The target was mitochondrial oligoribonuclease from Lepeophtheirus salmonis.

Target sequence: MSENRSNRDRIVWIDCEMTGLDLEVDVLMEVAVIITDKNLKPTKEGLNIVIHQPNSVLDAMTGFPKESHAKTGLTAACRMSKIDVKQAENDICNFIKMECGTTFGRPLLAGNSVGFDAKFLRKYMPSVTDILHYRIIDVSTIHECYNLWDREKLKFCPKKRKTHRALDDILESIEQMKVFKRIMFKQN

Starting minibinder sequence: MKKKKKELLEKLEFIALAIDYAWNKFERRARRAIETGSEEDAEAAKYYLKQFEEFAKQYEKLEKELEK

The predicted pose of the binder on its target:
């Protein structure tokens, strides 16, 4: 009953940065959250949490993730962070509850390929996934629909980003969704 | 459903999500590398394509295991 209700007034945008793509061994390094209304306007400045991880975990990274997270400064930030995953989970839950209310419906999770992020959230921050609706808004799916059925419209999608940190990725996803919303529905 | 079958199905579900994620990251990074000449985006695209291929292989292996 309560699990089937969605909060139509709020959308919770999440992007995660991880040590790698293997759910069995990889861990969360950064989680960013922006909450928007149904018109894709943020309700508040987004939340960006760099999660402390042990040096042994961070030093185990190899290849591209090691190089990329070092270059963006994320690995160093994780070493210095005083926020562990449990505190991050609590902070994110509190942010969602404050911006989405506590009583009626669960907001939908949104992002690009966000079902993947949701698996990491379920494993490491189950309280966050518990307060979200089970349905998701996946911008990548909408992109693929345009790729199949109206590829010319993809030229309107934003092409430029500064970094590859979680908050910037969310902002890109929201801007992409704003374009899709505009071209899907003819508005004044 | 037997415990082994349930575990295989859960792994297949995750791997399907990982395949989608790796492909989308590959496509975005490859496009940006072509548009900007970015070596970082080119290295990212190479990485995500390899991840996509490895997850696809894992998917096929587990599908065969599920059929036993």
């Amino acid at each position: 009953m309560s699990e089937n209700r969605s909060n139509r007034d709020r959308i919770v945008w999440i992007d995660c940065e991880m040590t790698g793509l293997d759910l069995e061994v990889d861990v969360l390094m950064e989680v960013a959250v922006i909450i928007t209304d149904k018109n894709l306007k943020p309700t508040k400045e987004g939340l960006n949490i760099v999660i402390h991880q042990p040096n042994s975990v961070l030093d185990a990274m190899t290849g591209f993730p090691k190089e990329s997270h070092a270059k963006t400064g994320l690995t160093a930030a994780c070493r210095m962070s005083k926020i562990d995953v449990k505190q991050a989970e609590n902070d994110i839950c509190n942010f969602i509850k404050m911006e989405c209310g506590t009583t009626f419906g669960r907001p939908l999770l949104a992002g690009n390929s966000v079902g993947f992020d949701a698996k990491f959230l379920r494993k490491y921050m189950p309280s966050v996934t518990d307060i979200l609706h089970y349905r998701i808004i996946d911008v990548s799916t909408i992109h693929e629909c345009y790729n199949l059925w109206d590829r010319e419209k993809l030229k309107f999608c934003p092409k430029k980003r500064k970094t590859h940190r979680a908050l910037d990725d969310i902002l890109e996803s929201i801007e992409q969704m704003k374009v899709f919303k505009r071209i899907m529905f003819k508005q004044n | 459903m037997k415990k082994k079958k349930k575990e295989l199905l859960e792994k297949l579900e995750f791997i399907a999500l990982a395949i989608d994620y790796a492909w989308n990251k590959f496509e975005r990074r490859a496009r940006r590398a072509i548009e900007t000449g970015s070596e970082e985006d080119a290295e990212a695209a190479k990485y995500y394509l390899k991840q996509f291929e490895e997850f696809a292989k894992q998917y096929e292996k587990l599908e065969k295991e599920l059929e036993k």

All structures and effects described here were predicted by computation, and none was measured.

## Mutant 1

The binder mutations Glu13Met, Phe14Tyr, Leu17Val and Glu43Gln were together disfavored by the calculation, so the starting design remained the reference. On the first helix, Met13 lost the salt bridge to target Lys119, while Val17 packed against target Phe116 instead of Gly115 and Lys119. Tyr14 gained hydrogen bonds to the backbone of target Leu21 and Leu23 but no longer reached Phe120. Gln43, on the second helix, stayed peripheral. Several polar contacts elsewhere also disappeared, and no single mutation could be blamed.

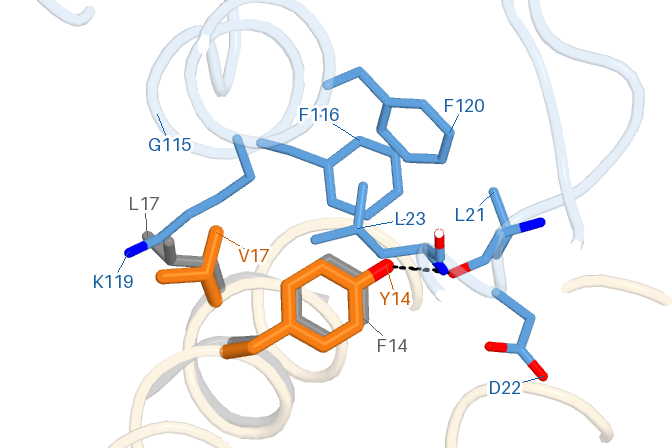
Phe14Tyr and Leu17Val near target Leu21, Leu23, Phe116 and Lys119, with old side chains gray, new ones orange and target residues blue. The close-ups each come from a single predicted structure, whose polar contacts are dashed; a bond that most other predictions lack is treated as absent in the text.

## Mutant 2

Ala18Lys was strongly disfavored and was discarded. Binder Ala18 had rested against target Phe116, and with lysine there the binder could not be placed reliably. A site that suited a methyl group probably had little room for a long, charged side chain.

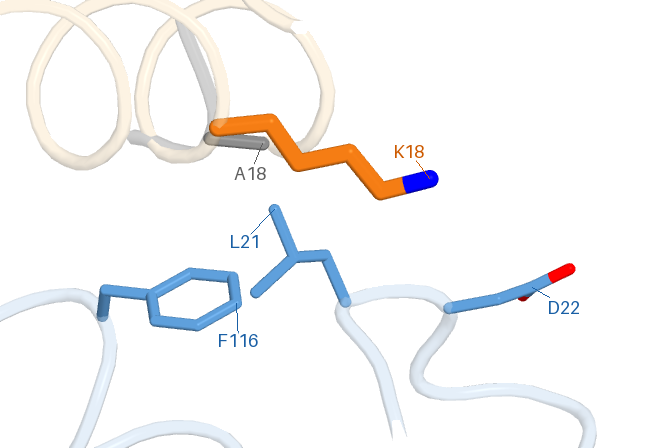
Ala18Lys beside target Leu21, Asp22 and Phe116.

## Mutant 3

The calculation strongly disfavored the combination of Arg28Asn, Arg29His and Phe55Ile, which was dropped. In the reference, binder Arg28 paired with target Glu172, Arg29 packed against and hydrogen-bonded to target His164, and Phe55 touched target Leu21. All three replacements were smaller, but without a dependable model of the complex their effects could not be separated.

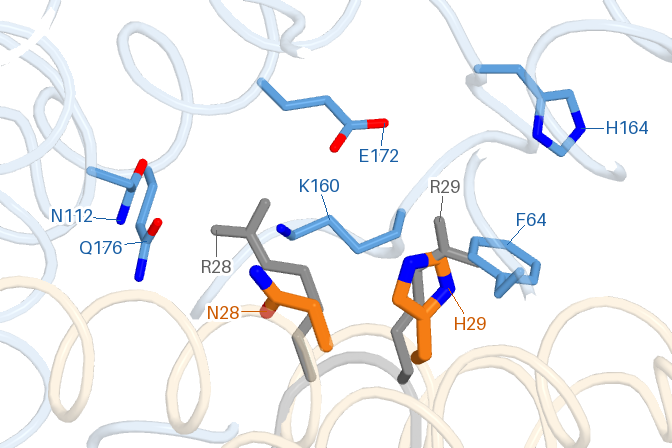
Arg28Asn and Arg29His near target Lys160, His164 and Glu172.

## Mutant 4

Arg32Gln was favored and became the new reference. Near the end of the first helix, the binder's arginine had hydrogen-bonded to target His164, whereas the glutamine lay against target Lys160. Removing a positive charge beside this basic target loop may have helped. The gain came even though binder Lys25 lost its salt bridge to target Asp169 and binder Arg28 now sat close to the like-charged Lys160.

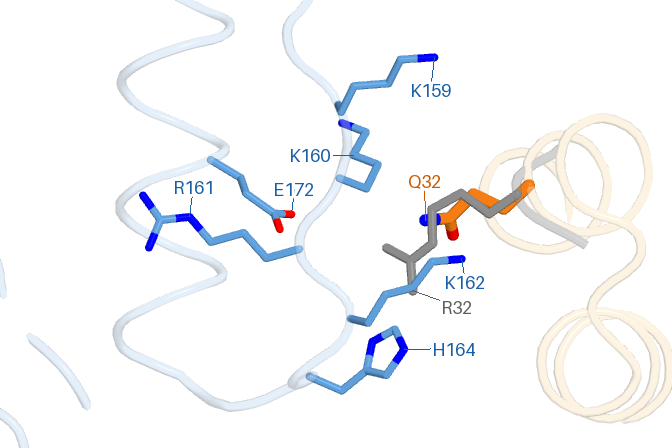
Arg32Gln beside target Lys160, Lys162 and His164.

## Mutant 5

Tyr21His, Arg29Tyr and Glu40Phe were disfavored as a set and were not retained. Binder His21 kept the tyrosine's contacts with target Leu21 and Phe116 but lost Ser113. Tyr29 reproduced both of the arginine's interactions with target His164. On the second helix, Phe40 exchanged a salt bridge to target Lys71 for packing across Phe64, Ser68, Lys71 and His164. The smaller, more polar ring at position 21 was one possible cause.

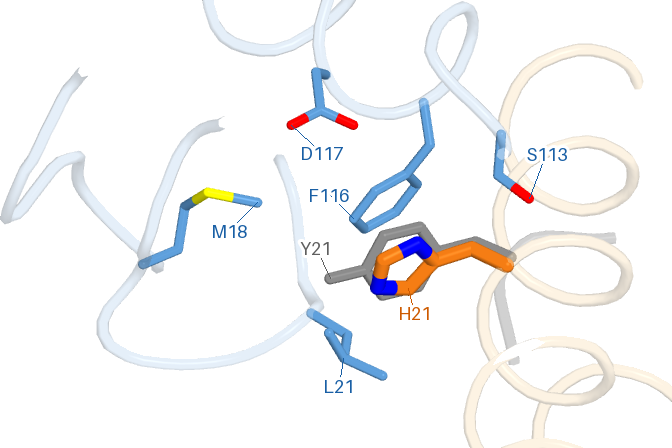
Tyr21His among target Leu21, Ser113 and Phe116.

## Mutant 6

On its own, Tyr21Arg was strongly disfavored, leaving the reference unchanged. The arginine formed a salt bridge with target Asp117 and a hydrogen bond to the Ser113 backbone, and it still touched Phe116. However, it lost target Leu21, while binder Leu17 and Ala18 lost their contacts with target Gly115 and Phe116, respectively. New polar bonds apparently could not replace an aromatic ring seated between hydrophobic side chains.

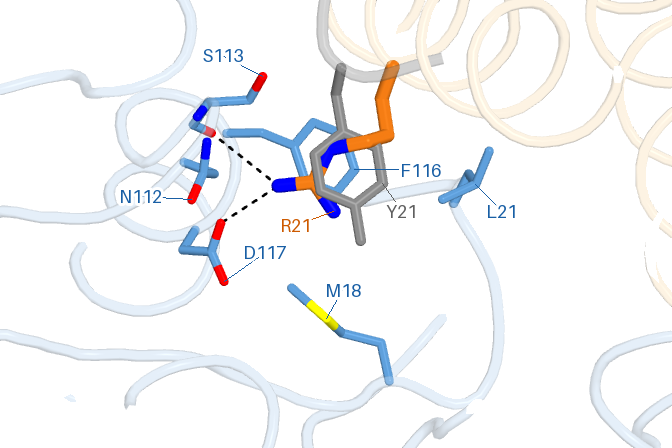
Tyr21Arg with target Leu21, Ser113, Phe116 and Asp117.

## Mutant 7

A mutant carrying Glu13Asp, Ala18Ser and Arg31Asn was disfavored and set aside. Asp13 preserved the salt bridge to target Lys119 but no longer packed against it, and binder Phe14 lost target Phe120. Ser18 still met target Phe116, while position 31 had no consistent contact in either form. The shorter acid or the hydroxyl beside an aromatic ring may have been responsible.

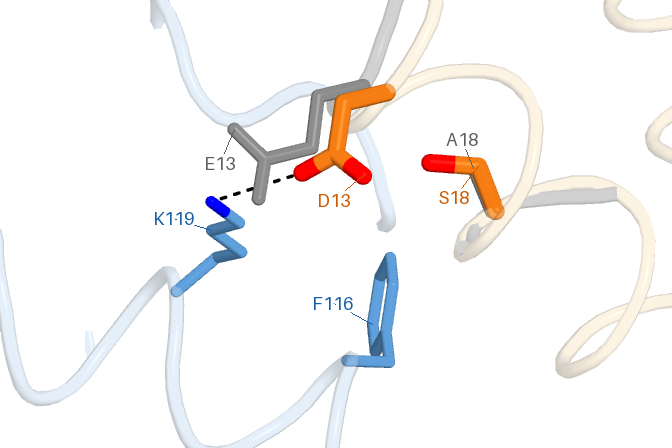
Glu13Asp and Ala18Ser beside target Phe116 and Lys119.

## Mutant 8

Ala18Leu, Arg29Gln and Ala44Lys together were strongly disfavored, and the reference stood. No reliable binding arrangement emerged. The two binder alanines had lain against target Phe116 and Phe64, respectively, so larger side chains may have held the helices away from these rings. Replacing Arg29 also put its contacts with target His164 at risk.

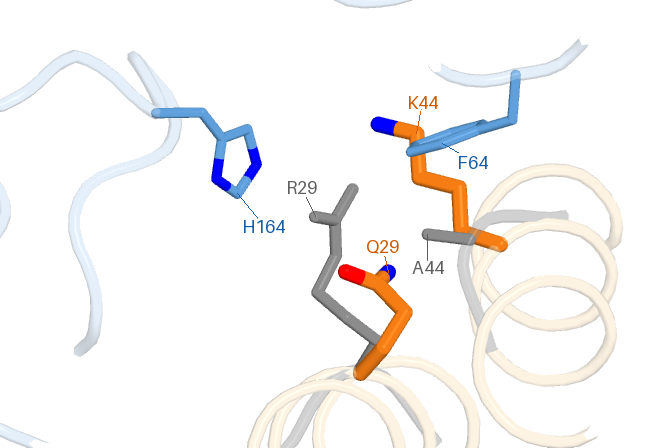
Ala44Lys and Arg29Gln, laid onto the earlier design's pose, near target Phe64 and His164.

## Mutant 9

Glu40Phe alone made essentially no difference to the calculation and was not adopted. The ring again spread over target Phe64, Ser68, Lys71 and His164, and binder Lys25 regained its pairing with target Asp169. These gains seemed only to balance the lost salt bridge to Lys71, suggesting that the penalty in mutant 5 involved the other mutations.

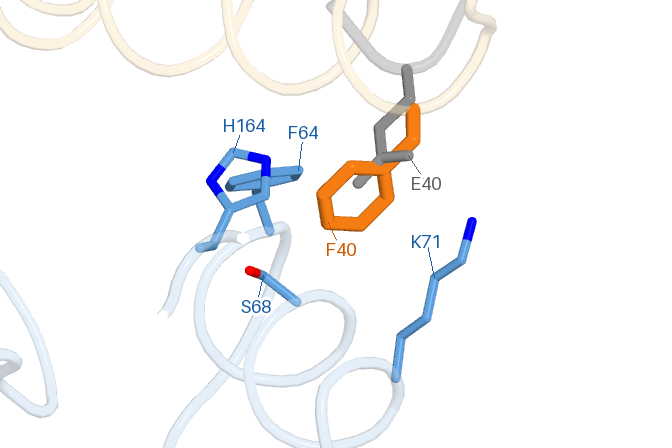
Glu40Phe against target Phe64, Ser68, Lys71 and His164.

## Mutant 10

Combining Asp20Leu, Arg29Tyr and Phe55Ile gave a strongly disfavored mutant, which was abandoned. Its position on the target was uncertain. Leucine could not supply the hydrogen bond from binder Asp20 to target Ser113, although it removed a charge near target Asp138. Phe55Ile had also been present in mutant 3, raising the possibility that the ring against target Leu21 mattered.

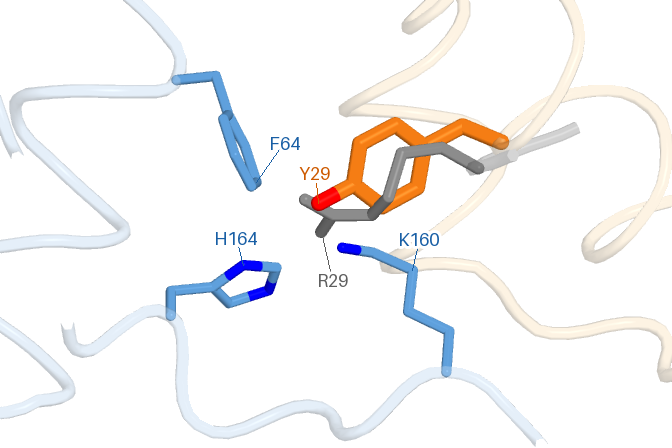
Arg29Tyr near target Phe64, Lys160 and His164.

## Mutant 11

The calculation was indifferent to the combination of Asn24Tyr, Arg29Tyr and Tyr48Phe, so the reference was kept. Binder Tyr24 replaced a hydrogen bond to target Ser113 with packing against Asn112 and Ser113. Tyr29 maintained the His164 interactions, and Phe48 touched target Phe64 as well as Leu21. Binder Lys25 and Arg28 both paired with target Asp169. Neither the Asn24 hydrogen bond nor the Tyr48 hydroxyl appeared essential here.

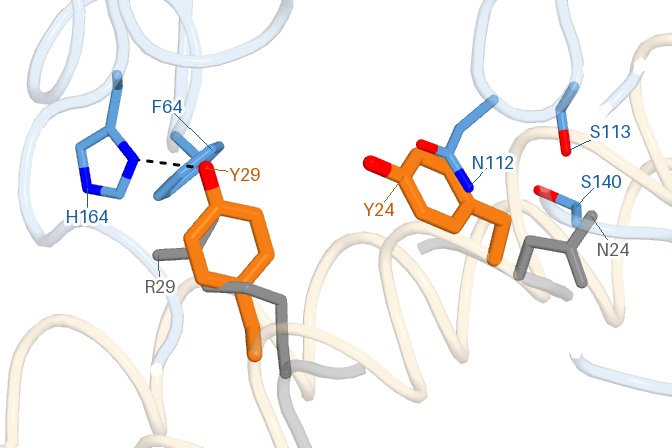
Asn24Tyr and Arg29Tyr with target Asn112, Ser113 and His164.

## Mutant 12

Arg29Tyr, Tyr47Trp and Gln51Lys were jointly neither favored nor disfavored and did not replace the reference. The larger ring of binder Trp47 added target Leu21 and Gly63 to the existing Phe64 and Pro65 contacts. Binder Tyr29 and Tyr48 also reached Phe64, and Lys51 lay against Leu21 as the glutamine had. Only the contact between binder Gln32 and target Lys160 was lost, so the contacts did not readily explain the lack of gain.

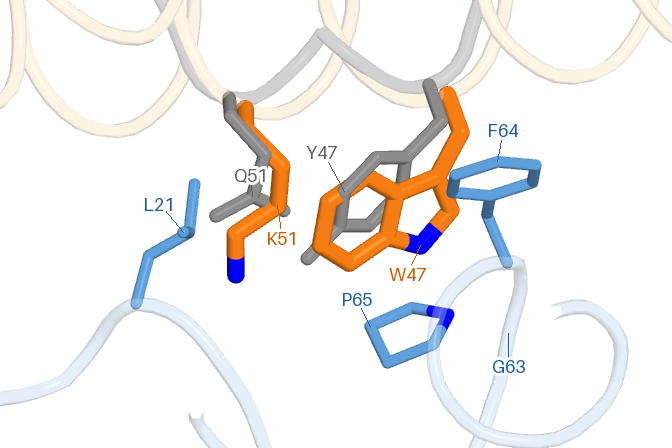
Tyr47Trp and Gln51Lys near target Leu21, Gly63, Phe64 and Pro65.

## Mutant 13

Arg29Tyr, Glu40Phe, Ala44Gly and Gln51Lys were favored in combination, and all four entered the reference. Binder Tyr29, Phe40 and Tyr48 now gathered around target Phe64, which Gly44 only grazed. Phe40 gave up the Lys71 salt bridge but packed along target Glu67, Ser68 and Lys71. Tyr29 retained target His164 and Lys51 retained Leu21, while binder Arg28 left target Lys160 and gained Asp169. Removing the methyl group at position 44 may have let the aromatic rings close around Phe64, although no mutant tested this separately.

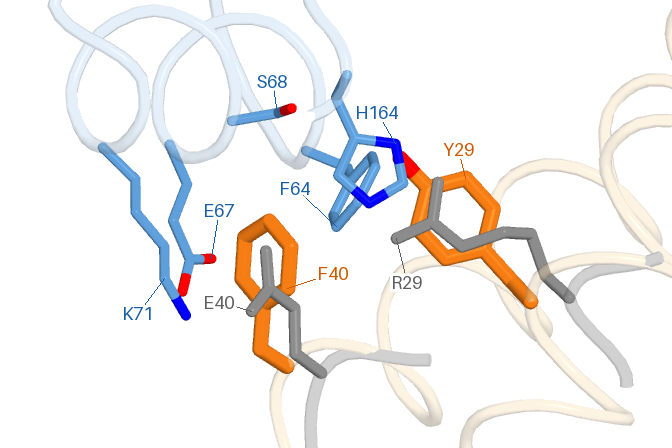
Glu40Phe and Arg29Tyr around target Phe64, Ser68, Lys71 and His164.

## Mutant 14

The calculation favored Arg28Glu, Glu43Arg and Tyr47Trp together, and they were carried forward. Reversing the charge at binder position 28 exchanged salt bridges with target Asp169 and Glu172 for ones with Lys160 and Lys162, and binder Gln32 also met Lys162. Where Glu43 had merely brushed target Phe64, Arg43 paired with target Glu67. Trp47 again covered target Leu21, Gly63, Phe64 and Pro65. Both charge complementarity and broader packing could have contributed.

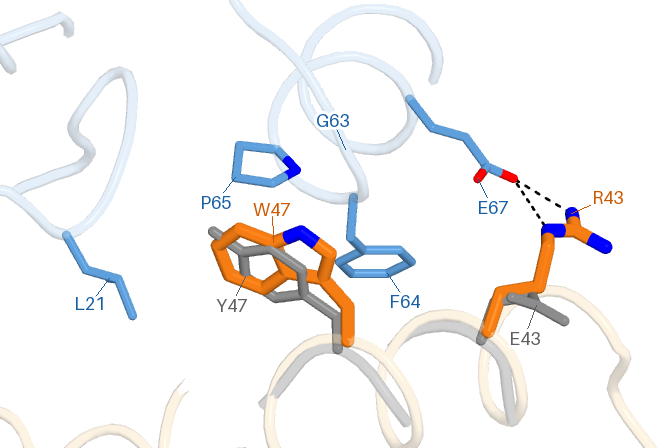
Tyr47Trp and Glu43Arg with target Leu21, Phe64, Pro65 and Glu67.

## Mutant 15

Glu28Asn left the calculated outcome about the same, and the glutamate was kept. Asn28 lay against target Lys160 without either salt bridge, and binder Gln32 lost target Lys162. Those ion pairs thus seemed dispensable. The preceding gain may instead have come from removing Arg28 near the basic loop, or from Arg43 and Trp47.

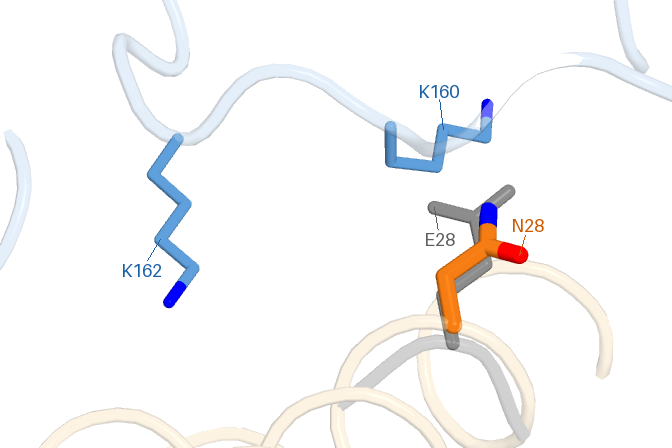
Glu28Asn beside target Lys160 and Lys162.

## Mutant 16

Glu13Tyr, Tyr21Val and Trp47Ile were strongly disfavored as a group and were not kept. Tyr13 touched target Lys119 but could not form a salt bridge. Val21 retained only target Phe116 and Ile47 only Phe64, so both lost target Leu21, as did binder Lys51. New contacts from binder Glu28, Arg31 and Glu35 to the target's basic loop did not compensate. Uncovering Leu21 was a plausible cause, echoing Tyr21Arg.

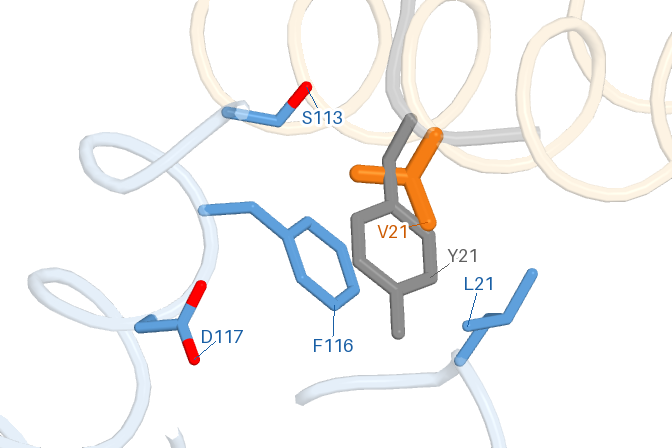
Tyr21Val among target Leu21, Ser113 and Phe116.

## What the predictions favored

Mutant 14 was the best design overall, strongly favored over the start and with a confidently predicted interface. It carried Arg28Glu, Arg29Tyr, Arg32Gln, Glu40Phe, Glu43Arg, Ala44Gly, Tyr47Trp and Gln51Lys.

Final sequence: MKKKKKELLEKLEFIALAIDYAWNKFEEYARQAIETGSEFDARGAKWYLKKFEEFAKQYEKLEKELEK

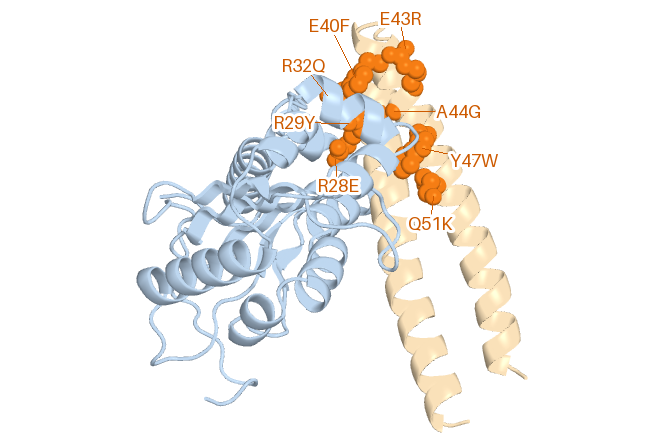
The final complex, with the target pale blue, the binder pale orange and side chains that differ from the start as orange spheres.

The predictions favored a binder that covered target Leu21, Phe64 and Phe116 with hydrophobic, largely aromatic side chains. Binder Phe14, Leu17, Ala18 and Tyr21 surrounded Phe116. Tyr29, Phe40, Trp47 and Tyr48 enclosed Phe64, while Tyr21, Trp47, Tyr48, Lys51 and Phe55 covered Leu21. Among these large residues, small ones appeared to suit positions 18 and 44. Several of these preferences rested on combined mutations.

Around this core, the favored design paired binder Glu13 with target Lys119 and Arg43 with Glu67, and hydrogen-bonded Asp20 and Asn24 to Ser113 and Tyr29 to His164. Facing the target's basic loop, glutamine was preferred to arginine at position 32, and glutamate and asparagine served about equally at position 28. The clearest changes to avoid were lysine at position 18 and arginine at position 21. More tentatively, the predictions argued against any replacement of Glu13, Ala18, Tyr21 or Phe55, and against giving up hydrophobic packing for additional polar bonds.